Notebook on a nanobody against a C-5 cytosine-specific DNA methylase family protein

The target is a C-5 cytosine-specific DNA methylase family protein from the Bacillus cereus group.

Target sequence: MYGINSLSKQQIESLREYMIIFENVEGLKNLKNKESLQEILYRFEKFLYQNEFILNFDYISWGKTEKVDRYIKNENVVKEANLITIKKLLTYHLRMNRFYEGYLCDVIYIGHMSCIIRRLMKIAKDTLNNN

Starting nanobody: QVQLQESGGGLVQAGGSLRLSCAASGRNASRYTMGWFRQAPGKEREFVAAINPSGTSTYDADSVKGRFAISRDNAKNTVYLQMNSLKPEDTAVYYCAAVFSLRIIRDPDDYEYWGQGTQVTVSS

A model of the two together, with the target as the first chain:
């Protein structure tokens, strides 16, 4: 089972950089002179895989049972999620993007991805402080 | 908490074009998947087209594919339906609807908010 692992300072800094990018992409307003959102998402996906944030599990069944829409609708549910749940959410959204064009852009657009990243960083900071 | 108001309906000759607008109001209206539905007299409400929140993905019913195009302008909180090559069979009341979802939703029963409708009449 994928346990809770301490994130490195480099991983936390990378997450912070993505969070800033995704918070500034609200409504896709500020990309005129910057790398396309598609290129940013490609690198983000690579980052997630390389750092073991993507799990192998039945995400379709989990999405139905856990009712992923409640995480999307209510940021407070995300703010209390544990590391395993955050990894499952990331995995679910990446997989769903395969079936629904524009899905991951919407996850970013509505602020849900930033909420996930902020929670992940909080977990990481708490782990570092306890060590 | 989302309110929807359609406009742009009217009478048009077959082969003509018409553009419907749906003004959405309410906080976070741009976070909703938006759909167009239509209902002719004596018939069930039928799906026409839908667009995701960011406007990057759309889906059109087979009966209108290639003739109608849904789009949105999130700065104006407005959704559009461009209708080209209109046929008498397109005559109906057209409804704008909203649902909080990241997926394209085609079932009218899944939509949470509805406009009042705008009449489109296509004459021969």

Every structure and every change in binding below is computed, by a model that scores predicted interfaces, and none is measured. Numbering runs sequentially along each chain.

Mutant 1 starts from the starting nanobody and makes two changes in CDR2, Pro53 to Thr and Ser57 to Arg. Pro53 sits against the target's Asp106. Ser57 touches the target's Glu101 and hydrogen-bonds to its backbone. Quick pass on the pair: it seems to hurt predicted binding badly, so the starting nanobody remains the best design so far. The model finds no dependable placement for this mutant, so there are no new contacts to read. Opposite charge might have suited Arg57 to Glu101, but arginine is far larger than serine, and crowding is one possible reason.

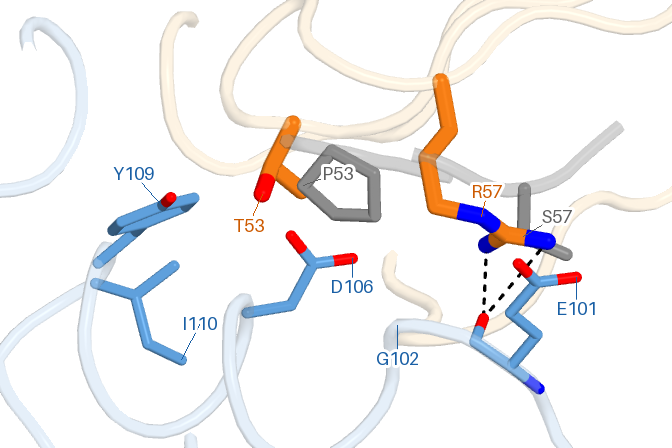
Close-up of Pro53 to Thr and Ser57 to Arg, old side chains gray and new ones orange, with target residues Glu101, Gly102, Asp106, Tyr109 and Ile110 in blue. In every panel, a dashed line is a polar contact in that particular model; the text counts only contacts that most of the models share.

Mutant 2 changes Arg31 to His in CDR1 and Ser101 to Leu in CDR3. Arg31 lies against the target's Ile110 and hydrogen-bonds to its backbone; Ser101 has no steady contact. If both changes go ahead, the best design so far is predicted to be outperformed as a binder of the target. The mutant is carried forward. His31 still touches Ile110 but loses the hydrogen bond, while Leu101 just reaches the target's Asp69. Nearby, Ser54 and Thr56 now meet the target's Cys105. That closer CDR2 contact may help, though the two changes are not separated.

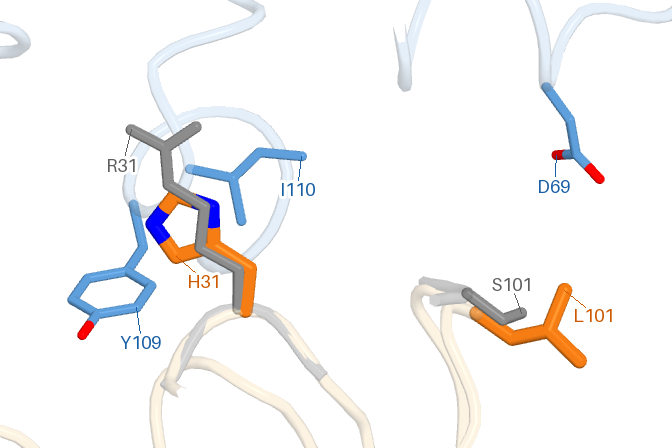
Close-up of Arg31 to His and Ser101 to Leu, with target residues Asp69, Tyr109 and Ile110.

Mutant 3 changes Ser54 to Arg in CDR2 and Ile105 to Lys in CDR3. Ser54 touches the target's Cys105, Asp106 and Tyr109, and hydrogen-bonds to Asp106 through both its backbone and its side chain. Ile105 touches nothing steadily. Effect on affinity, as predicted: detrimental, so the design with His31 and Leu101 stays the best so far. Arg54 keeps its neighbors and the backbone hydrogen bond but not the side-chain one, and Lys105 forms a salt bridge with the target's Asp69. Meanwhile Thr56, Ser57 and Asn74 each lose a contact, which may outweigh the new bridge.

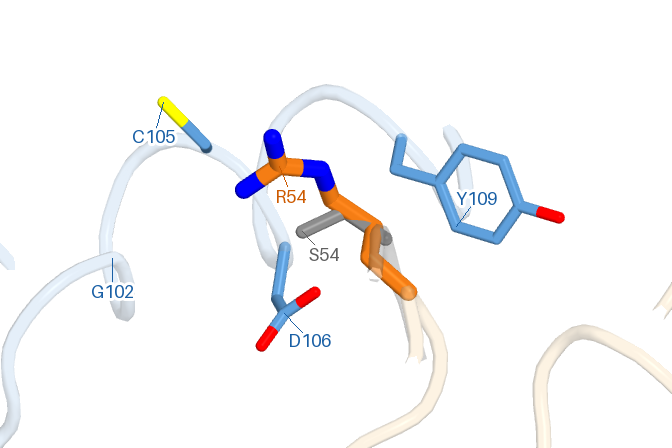
Close-up of Ser54 to Arg, with target residues Gly102, Cys105, Asp106 and Tyr109.

Mutant 4 makes two changes in CDR3, Phe100 to Tyr and Arg103 to Ser. Phe100 rests on the target's Ile72 and Lys73, and Arg103 on its Tyr100. For this pair, binding is predicted to deteriorate sharply versus the best design so far, which is kept. The binder's Tyr100 holds Lys73 but no longer Ile72, and Ser103 still meets the target's Tyr100. Tyrosine's added hydroxyl may sit poorly beside a greasy isoleucine, but the shorter residue at 103 could matter as much.

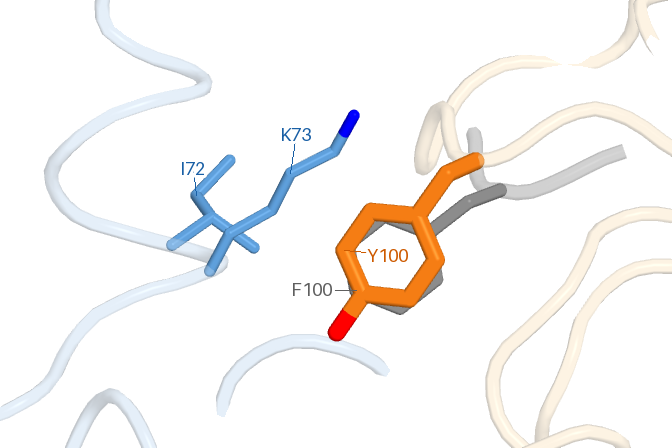
Close-up of Phe100 to Tyr, with target residues Ile72 and Lys73.

Mutant 5 changes Pro53 to His in CDR2 and Leu101 to Asn in CDR3. Pro53 now touches the target's Asp106 and Tyr109, while Leu101 only grazes Asp69. Computed for the pair: much weaker predicted binding to the target, and the best design so far is unchanged. The model cannot settle where this mutant sits, so its contacts are unknown. Both changes replace a hydrophobic side chain with a polar one, which may cost some burial, but neither can be blamed alone.

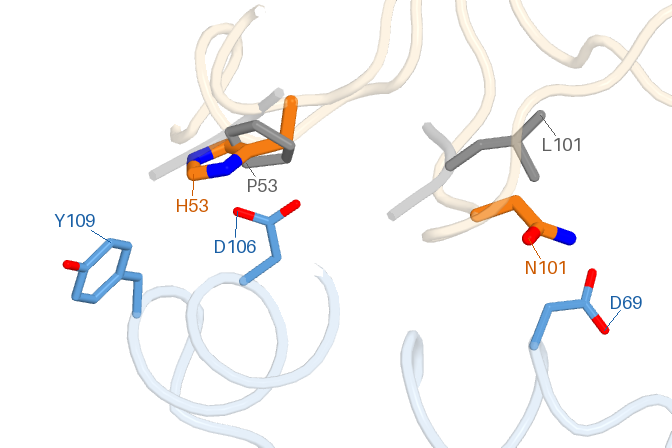
Close-up of Pro53 to His and Leu101 to Asn, with target residues Asp69, Asp106 and Tyr109.

Mutant 6 repeats Ser54 to Arg and Ile105 to Lys, and adds Leu102 to Pro in CDR3. Ser54 has the Cys105, Asp106 and Tyr109 contacts described above, and Ile105 has none. Leu102 lies among the target's Ile72, Tyr103, Asp106, Val107 and Ile110. Should all three changes be made, recognition of the target is predicted to improve, and this mutant becomes the best design so far. Pro102 keeps every one of Leu102's neighbors. Arg54 now forms a salt bridge with Asp106 and its side chain hydrogen-bonds to the backbone of Gly102, while Lys105 touches nothing steadily. Since mutant 3 lacks only the proline, Pro102 makes the difference here, perhaps because a more rigid loop lets Arg54 settle against Asp106.

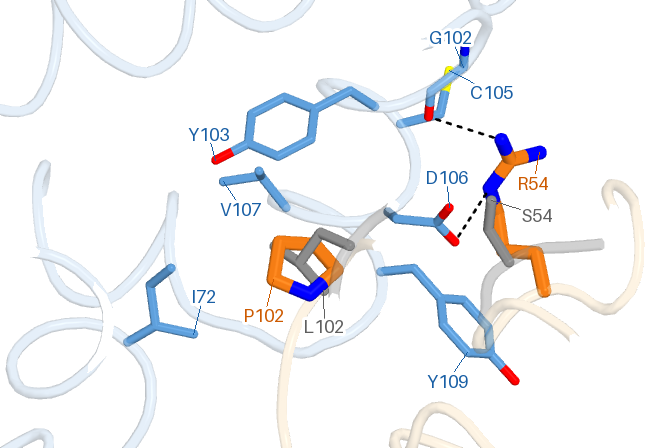
Close-up of Leu102 to Pro and Ser54 to Arg, with target residues Ile72, Gly102, Tyr103, Cys105, Asp106, Val107 and Tyr109.

Mutant 7 changes Ser30 to Ile in CDR1 and Pro53 to Arg in CDR2. Ser30 has only a glancing contact with the target's Tyr109; Pro53 touches Asp106, Tyr109 and Ile110. Quick pass on the pair: it seems to hurt predicted binding by a large margin, and the best design so far stands. No reliable arrangement of the complex comes out, so the new contacts stay unknown. Arginine is much longer than the compact proline and may not fit the same space, although Ile30 changes too.

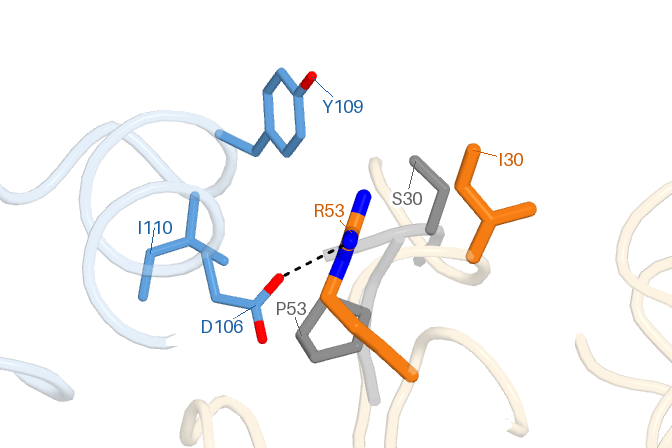
Close-up of Pro53 to Arg and Ser30 to Ile, with target residues Asp106, Tyr109 and Ile110.

Mutant 8 changes Val99 to Ile and Pro102 to Thr, both in CDR3. Val99 brushes the target's Lys73, and Pro102 sits among Ile72, Tyr103, Asp106, Val107 and Ile110. If both changes go ahead, the best design so far is predicted to remain the better binder of the target, by a wide margin. The model gives no trustworthy position for the mutant. Threonine is more polar than proline and may suit Ile72, Val107 and Ile110 less well, but the share owed to Ile99 is unknown.

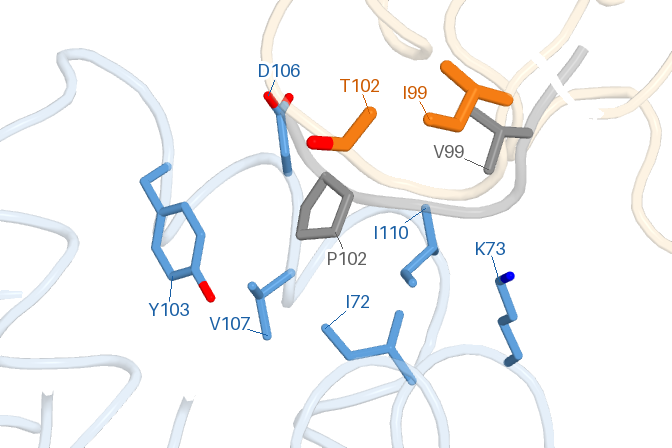
Close-up of Pro102 to Thr and Val99 to Ile, with target residues Ile72, Lys73, Tyr103, Asp106, Val107 and Ile110.

Mutant 9 changes His31 to Val in CDR1 and Arg54 to Leu in CDR2. His31 touches the target's Tyr109 and Ile110. Arg54 holds Asp106 by a salt bridge and a backbone hydrogen bond, reaches the backbone of Gly102, and lies against Cys105 and Tyr109. Effect on affinity, as predicted: strongly detrimental, so neither change is kept. Val31 retains only Ile110, and Leu54 only Cys105 and Tyr109. The whole binder shifts, and Asn74, Phe100 and Arg103 each lose a contact. Leucine has no charge to offer Asp106, a likely part of the loss.

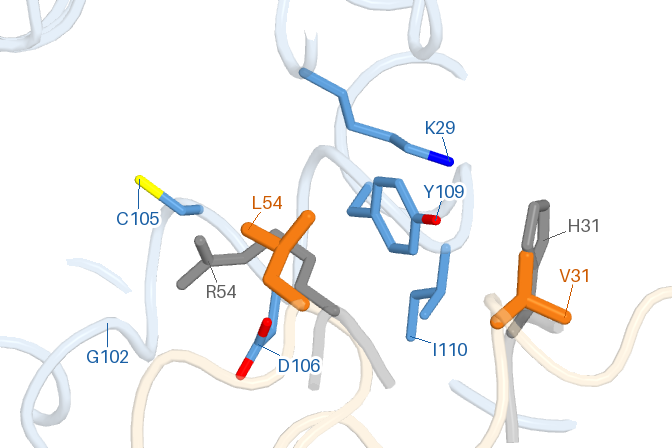
Close-up of Arg54 to Leu and His31 to Val, with target residues Lys29, Gly102, Cys105, Asp106, Tyr109 and Ile110.

Mutant 10 makes three changes: Asn52 to Tyr and Arg54 to Ile in CDR2, and Leu101 to Arg in CDR3. Asn52 hydrogen-bonds to the target's Asp106, Arg54 has the contacts just listed, and Leu101 rests on the target's Asp69, Ile72 and Lys73. With all three, binding is predicted to deteriorate severely versus the best design so far, which carries on. The modelled position is too uncertain to read contacts from. Isoleucine removes the positive charge facing Asp106, which may contribute, but the three effects cannot be told apart.

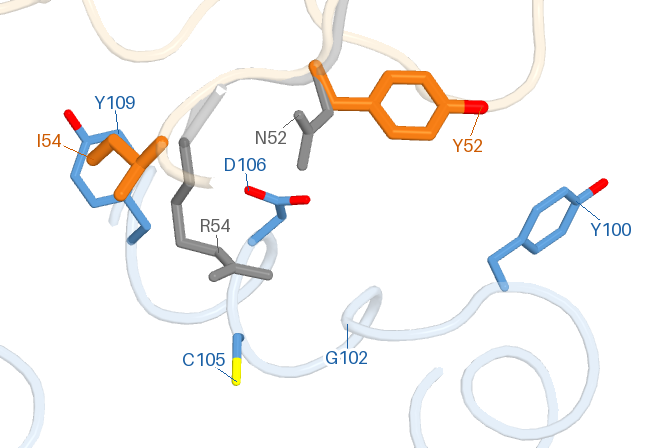
Close-up of Arg54 to Ile and Asn52 to Tyr, the variant laid onto the earlier design's pose, with target residues Tyr100, Gly102, Cys105, Asp106 and Tyr109.

Mutant 11 changes Arg54 to Tyr in CDR2 and Phe100 to Met in CDR3. Arg54 carries the salt bridge to the target's Asp106, and Phe100 lies against its Ile72, Lys73 and Ile110. Computed for the pair: far weaker predicted binding to the target, and the best design so far holds its place. Tyr54 turns to the target's Lys29, Leu37 and Tyr109, keeping only the backbone hydrogen bond to Asp106. Met100 has just faint contact with Phe100's old neighbors. Ser30 gains a hydrogen bond to Tyr109, which evidently does not compensate. Losing the charge pair with Asp106 is a plausible cause.

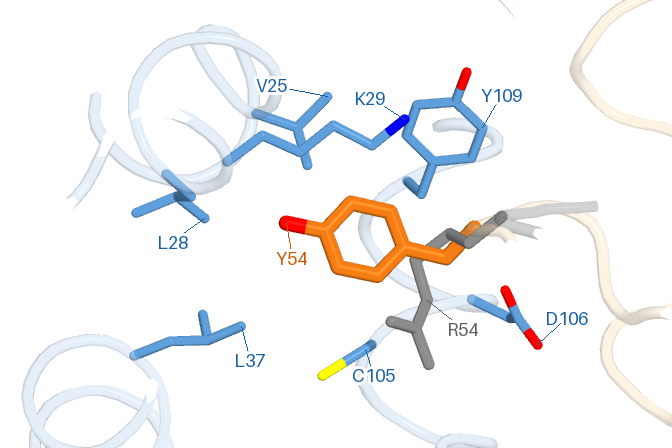
Close-up of Arg54 to Tyr, with target residues Val25, Leu28, Lys29, Leu37, Cys105, Asp106 and Tyr109.

Mutant 12 changes Thr33 to Val in CDR1 and Glu112 to Asp in CDR3. Thr33 has no steady contact with the target; Glu112 forms a salt bridge with the target's Lys73. Should both changes be made, recognition of the target is predicted to improve, and the mutant becomes the best design so far. Asp112 keeps the salt bridge, Val33 still touches nothing, and Arg103 loses a salt bridge with Asp69. These contacts do not explain the gain, and the two changes are not separated.

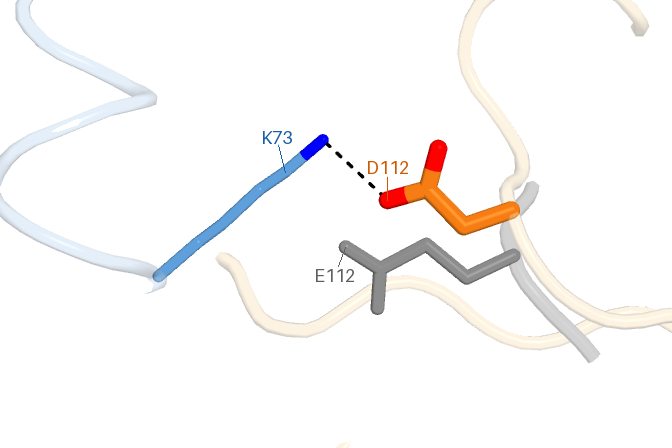
Close-up of Glu112 to Asp, with target residue Lys73.

Mutant 13 changes Asn52 to Ser in CDR2, and Phe100 to Trp and Asp112 to Gly in CDR3. Asn52 hydrogen-bonds to the target's Asp106, Phe100 covers Ile72, Lys73 and Ile110, and Asp112 pairs with Lys73. Quick pass on the three: they seem to hurt predicted binding heavily, and none is kept. Ser52 barely reaches Asp106, Trp100 keeps Ile72 and Ile110 but not Lys73, and Gly112 touches nothing. Lys73 thus loses its acidic partner, which probably matters, though the other two changes may too.

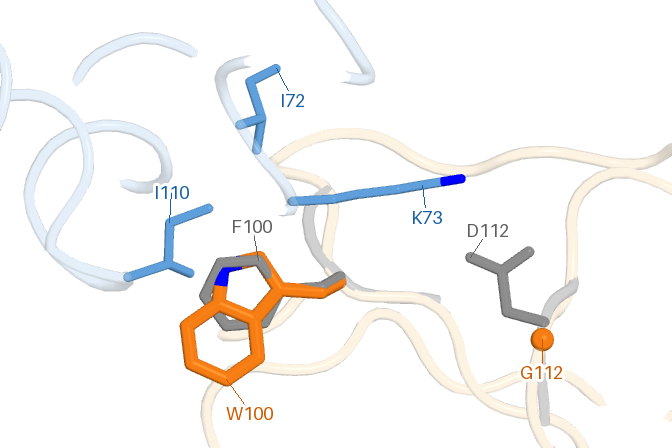
Close-up of Phe100 to Trp and Asp112 to Gly, with target residues Ile72, Lys73 and Ile110.

Mutant 14 changes Phe100 to Thr and Arg103 to Val, both in CDR3. Phe100 has the same three neighbors as before, and Arg103 lies along the target's Met96, Tyr100 and Tyr103. If both changes go ahead, the best design so far is predicted to remain the better binder of the target. Thr100 makes only light contact, and Val103 gives up Met96. Ser30 and His31 gain hydrogen bonds to Tyr109, yet the result is still worse. Threonine is smaller than phenylalanine and lacks its aromatic ring, so it probably covers less of the hydrophobic surface.

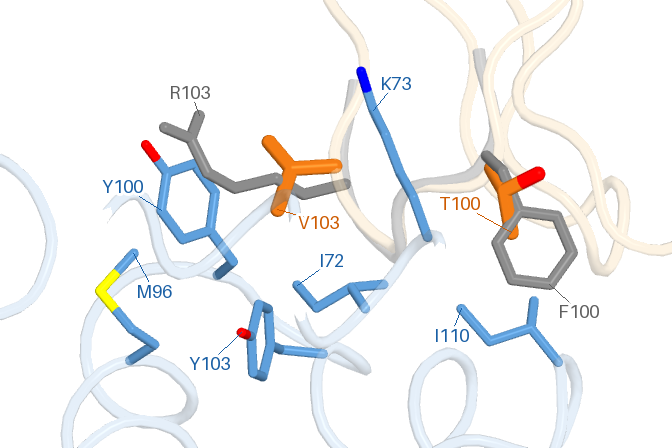
Close-up of Arg103 to Val and Phe100 to Thr, with target residues Ile72, Lys73, Met96, Tyr100, Tyr103 and Ile110.

Mutant 15 changes Arg54 to Thr in CDR2 and Leu101 to Thr in CDR3. Arg54 bridges to the target's Asp106 and reaches Gly102; Leu101 rests on Asp69, Ile72 and Lys73. Effect on affinity, as predicted: detrimental, and the best design so far is retained. Thr54 hydrogen-bonds to Asp106 through both backbone and side chain and touches Tyr109, but it loses Gly102 and Cys105. Thr101 only skims Asp69, Ile72 and Ile110. A neutral hydrogen bond may be a poor substitute for a salt bridge, though the weaker contact at 101 may also count.

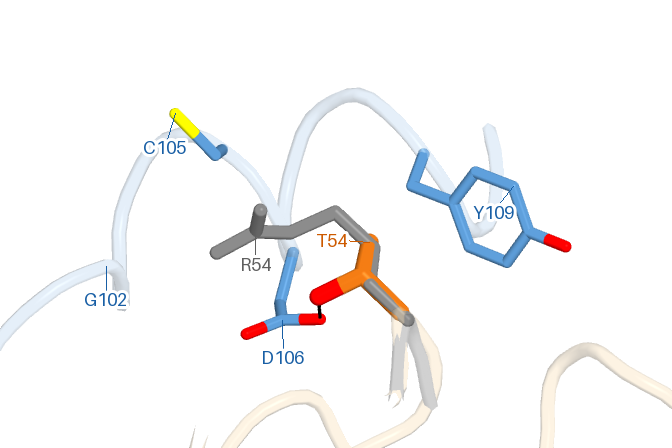
Close-up of Arg54 to Thr, with target residues Gly102, Cys105, Asp106 and Tyr109.

Mutant 16 makes two changes in CDR2, Asn52 to Tyr and Pro53 to Asp. Asn52 hydrogen-bonds to the target's Asp106, and Pro53 touches Asp106, Tyr109 and Ile110. With both, binding is predicted to deteriorate greatly versus the best design so far, which is unchanged. The model does not commit to any one placement, so no contacts can be reported. Asp53 would put a negative charge near Asp106, and repulsion is a reasonable suspect, alongside the bulk of Tyr52.

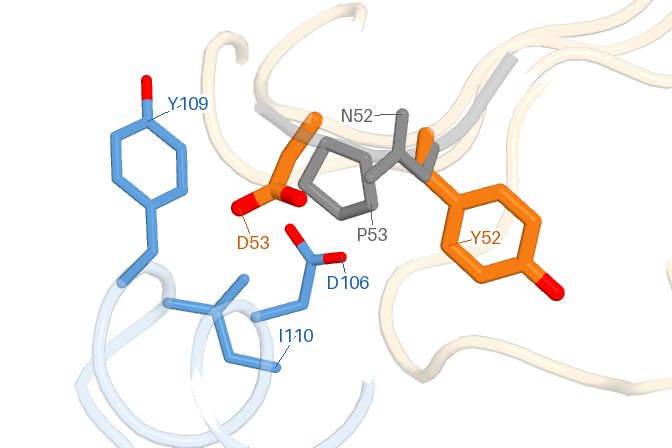
Close-up of Pro53 to Asp and Asn52 to Tyr, the variant laid onto the earlier design's pose, with target residues Asp106, Tyr109 and Ile110.

Mutant 17 changes Leu101 to Met and Asp110 to Glu, both in CDR3. Leu101 rests on the target's Asp69, Ile72 and Lys73, while Asp110 barely meets Lys73. Computed for the pair: essentially unaltered predicted binding to the target, so the best design so far is not replaced. Met101 keeps all three of Leu101's neighbors, and Glu110 brings a like charge close to Asp69. Methionine is also hydrophobic and similar in size to leucine, which may be why little changes.

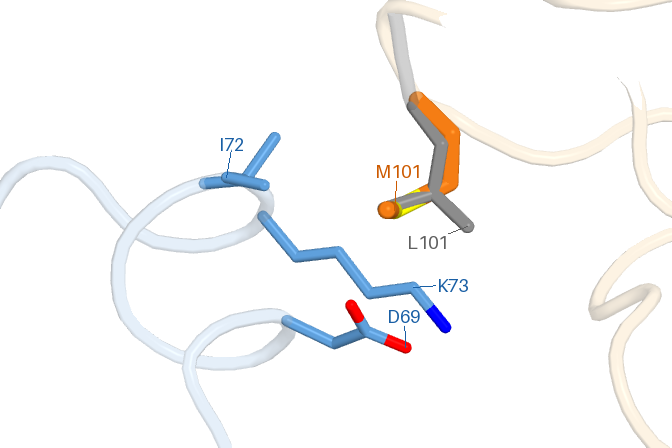
Close-up of Leu101 to Met, with target residues Asp69, Ile72 and Lys73.

The best design overall is therefore mutant 12, predicted to bind far better than the starting nanobody. It carries His31, Val33, Arg54, Leu101, Pro102, Lys105 and Asp112.

Final sequence: QVQLQESGGGLVQAGGSLRLSCAASGRNASHYVMGWFRQAPGKEREFVAAINPRGTSTYDADSVKGRFAISRDNAKNTVYLQMNSLKPEDTAVYYCAAVFLPRIKRDPDDYDYWGQGTQVTVSS

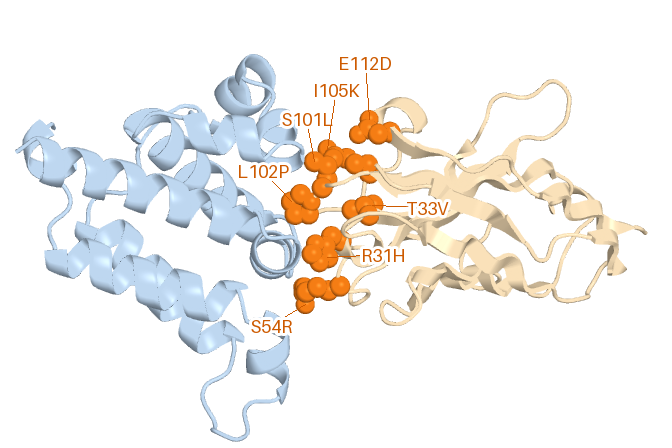
The whole final complex, target pale blue and binder pale orange, with the side chains that differ from the start as orange spheres.

What the predictions favor for this target is a set of matched charges around a hydrophobic patch. The target's Asp106 wants a positive partner: Arg54 serves once Pro102 is present, and Leu, Ile, Tyr and Thr at 54 all come out worse, though always alongside other changes. Asn52 adds a hydrogen bond to Asp106, and mutants with Tyr or Ser there do badly. Lys73 wants an acid at 112; Glu and Asp both pair with it, and the mutant with Gly fares much worse. For the patch around Ile72 and Ile110, the predictions favor Phe at 100, since mutants with Tyr, Met, Trp or Thr all lose ground. They favor Leu at 101, where Met seems equivalent and Asn, Arg and Thr appear only in losing mutants. At 102, proline beats leucine when Arg54 and Lys105 are present. Pro53 is best left alone, as Thr, His, Arg and Asp each appear in a mutant that falls far behind. Arg103, against Met96, Tyr100 and Tyr103, also looks worth keeping over Ser or Val. Most of these changes were made in company, so the advice for any single position stays tentative. The things to avoid are uncharged residues at 54, small or polar ones at 100 and 101, and the loss of the acid at 112.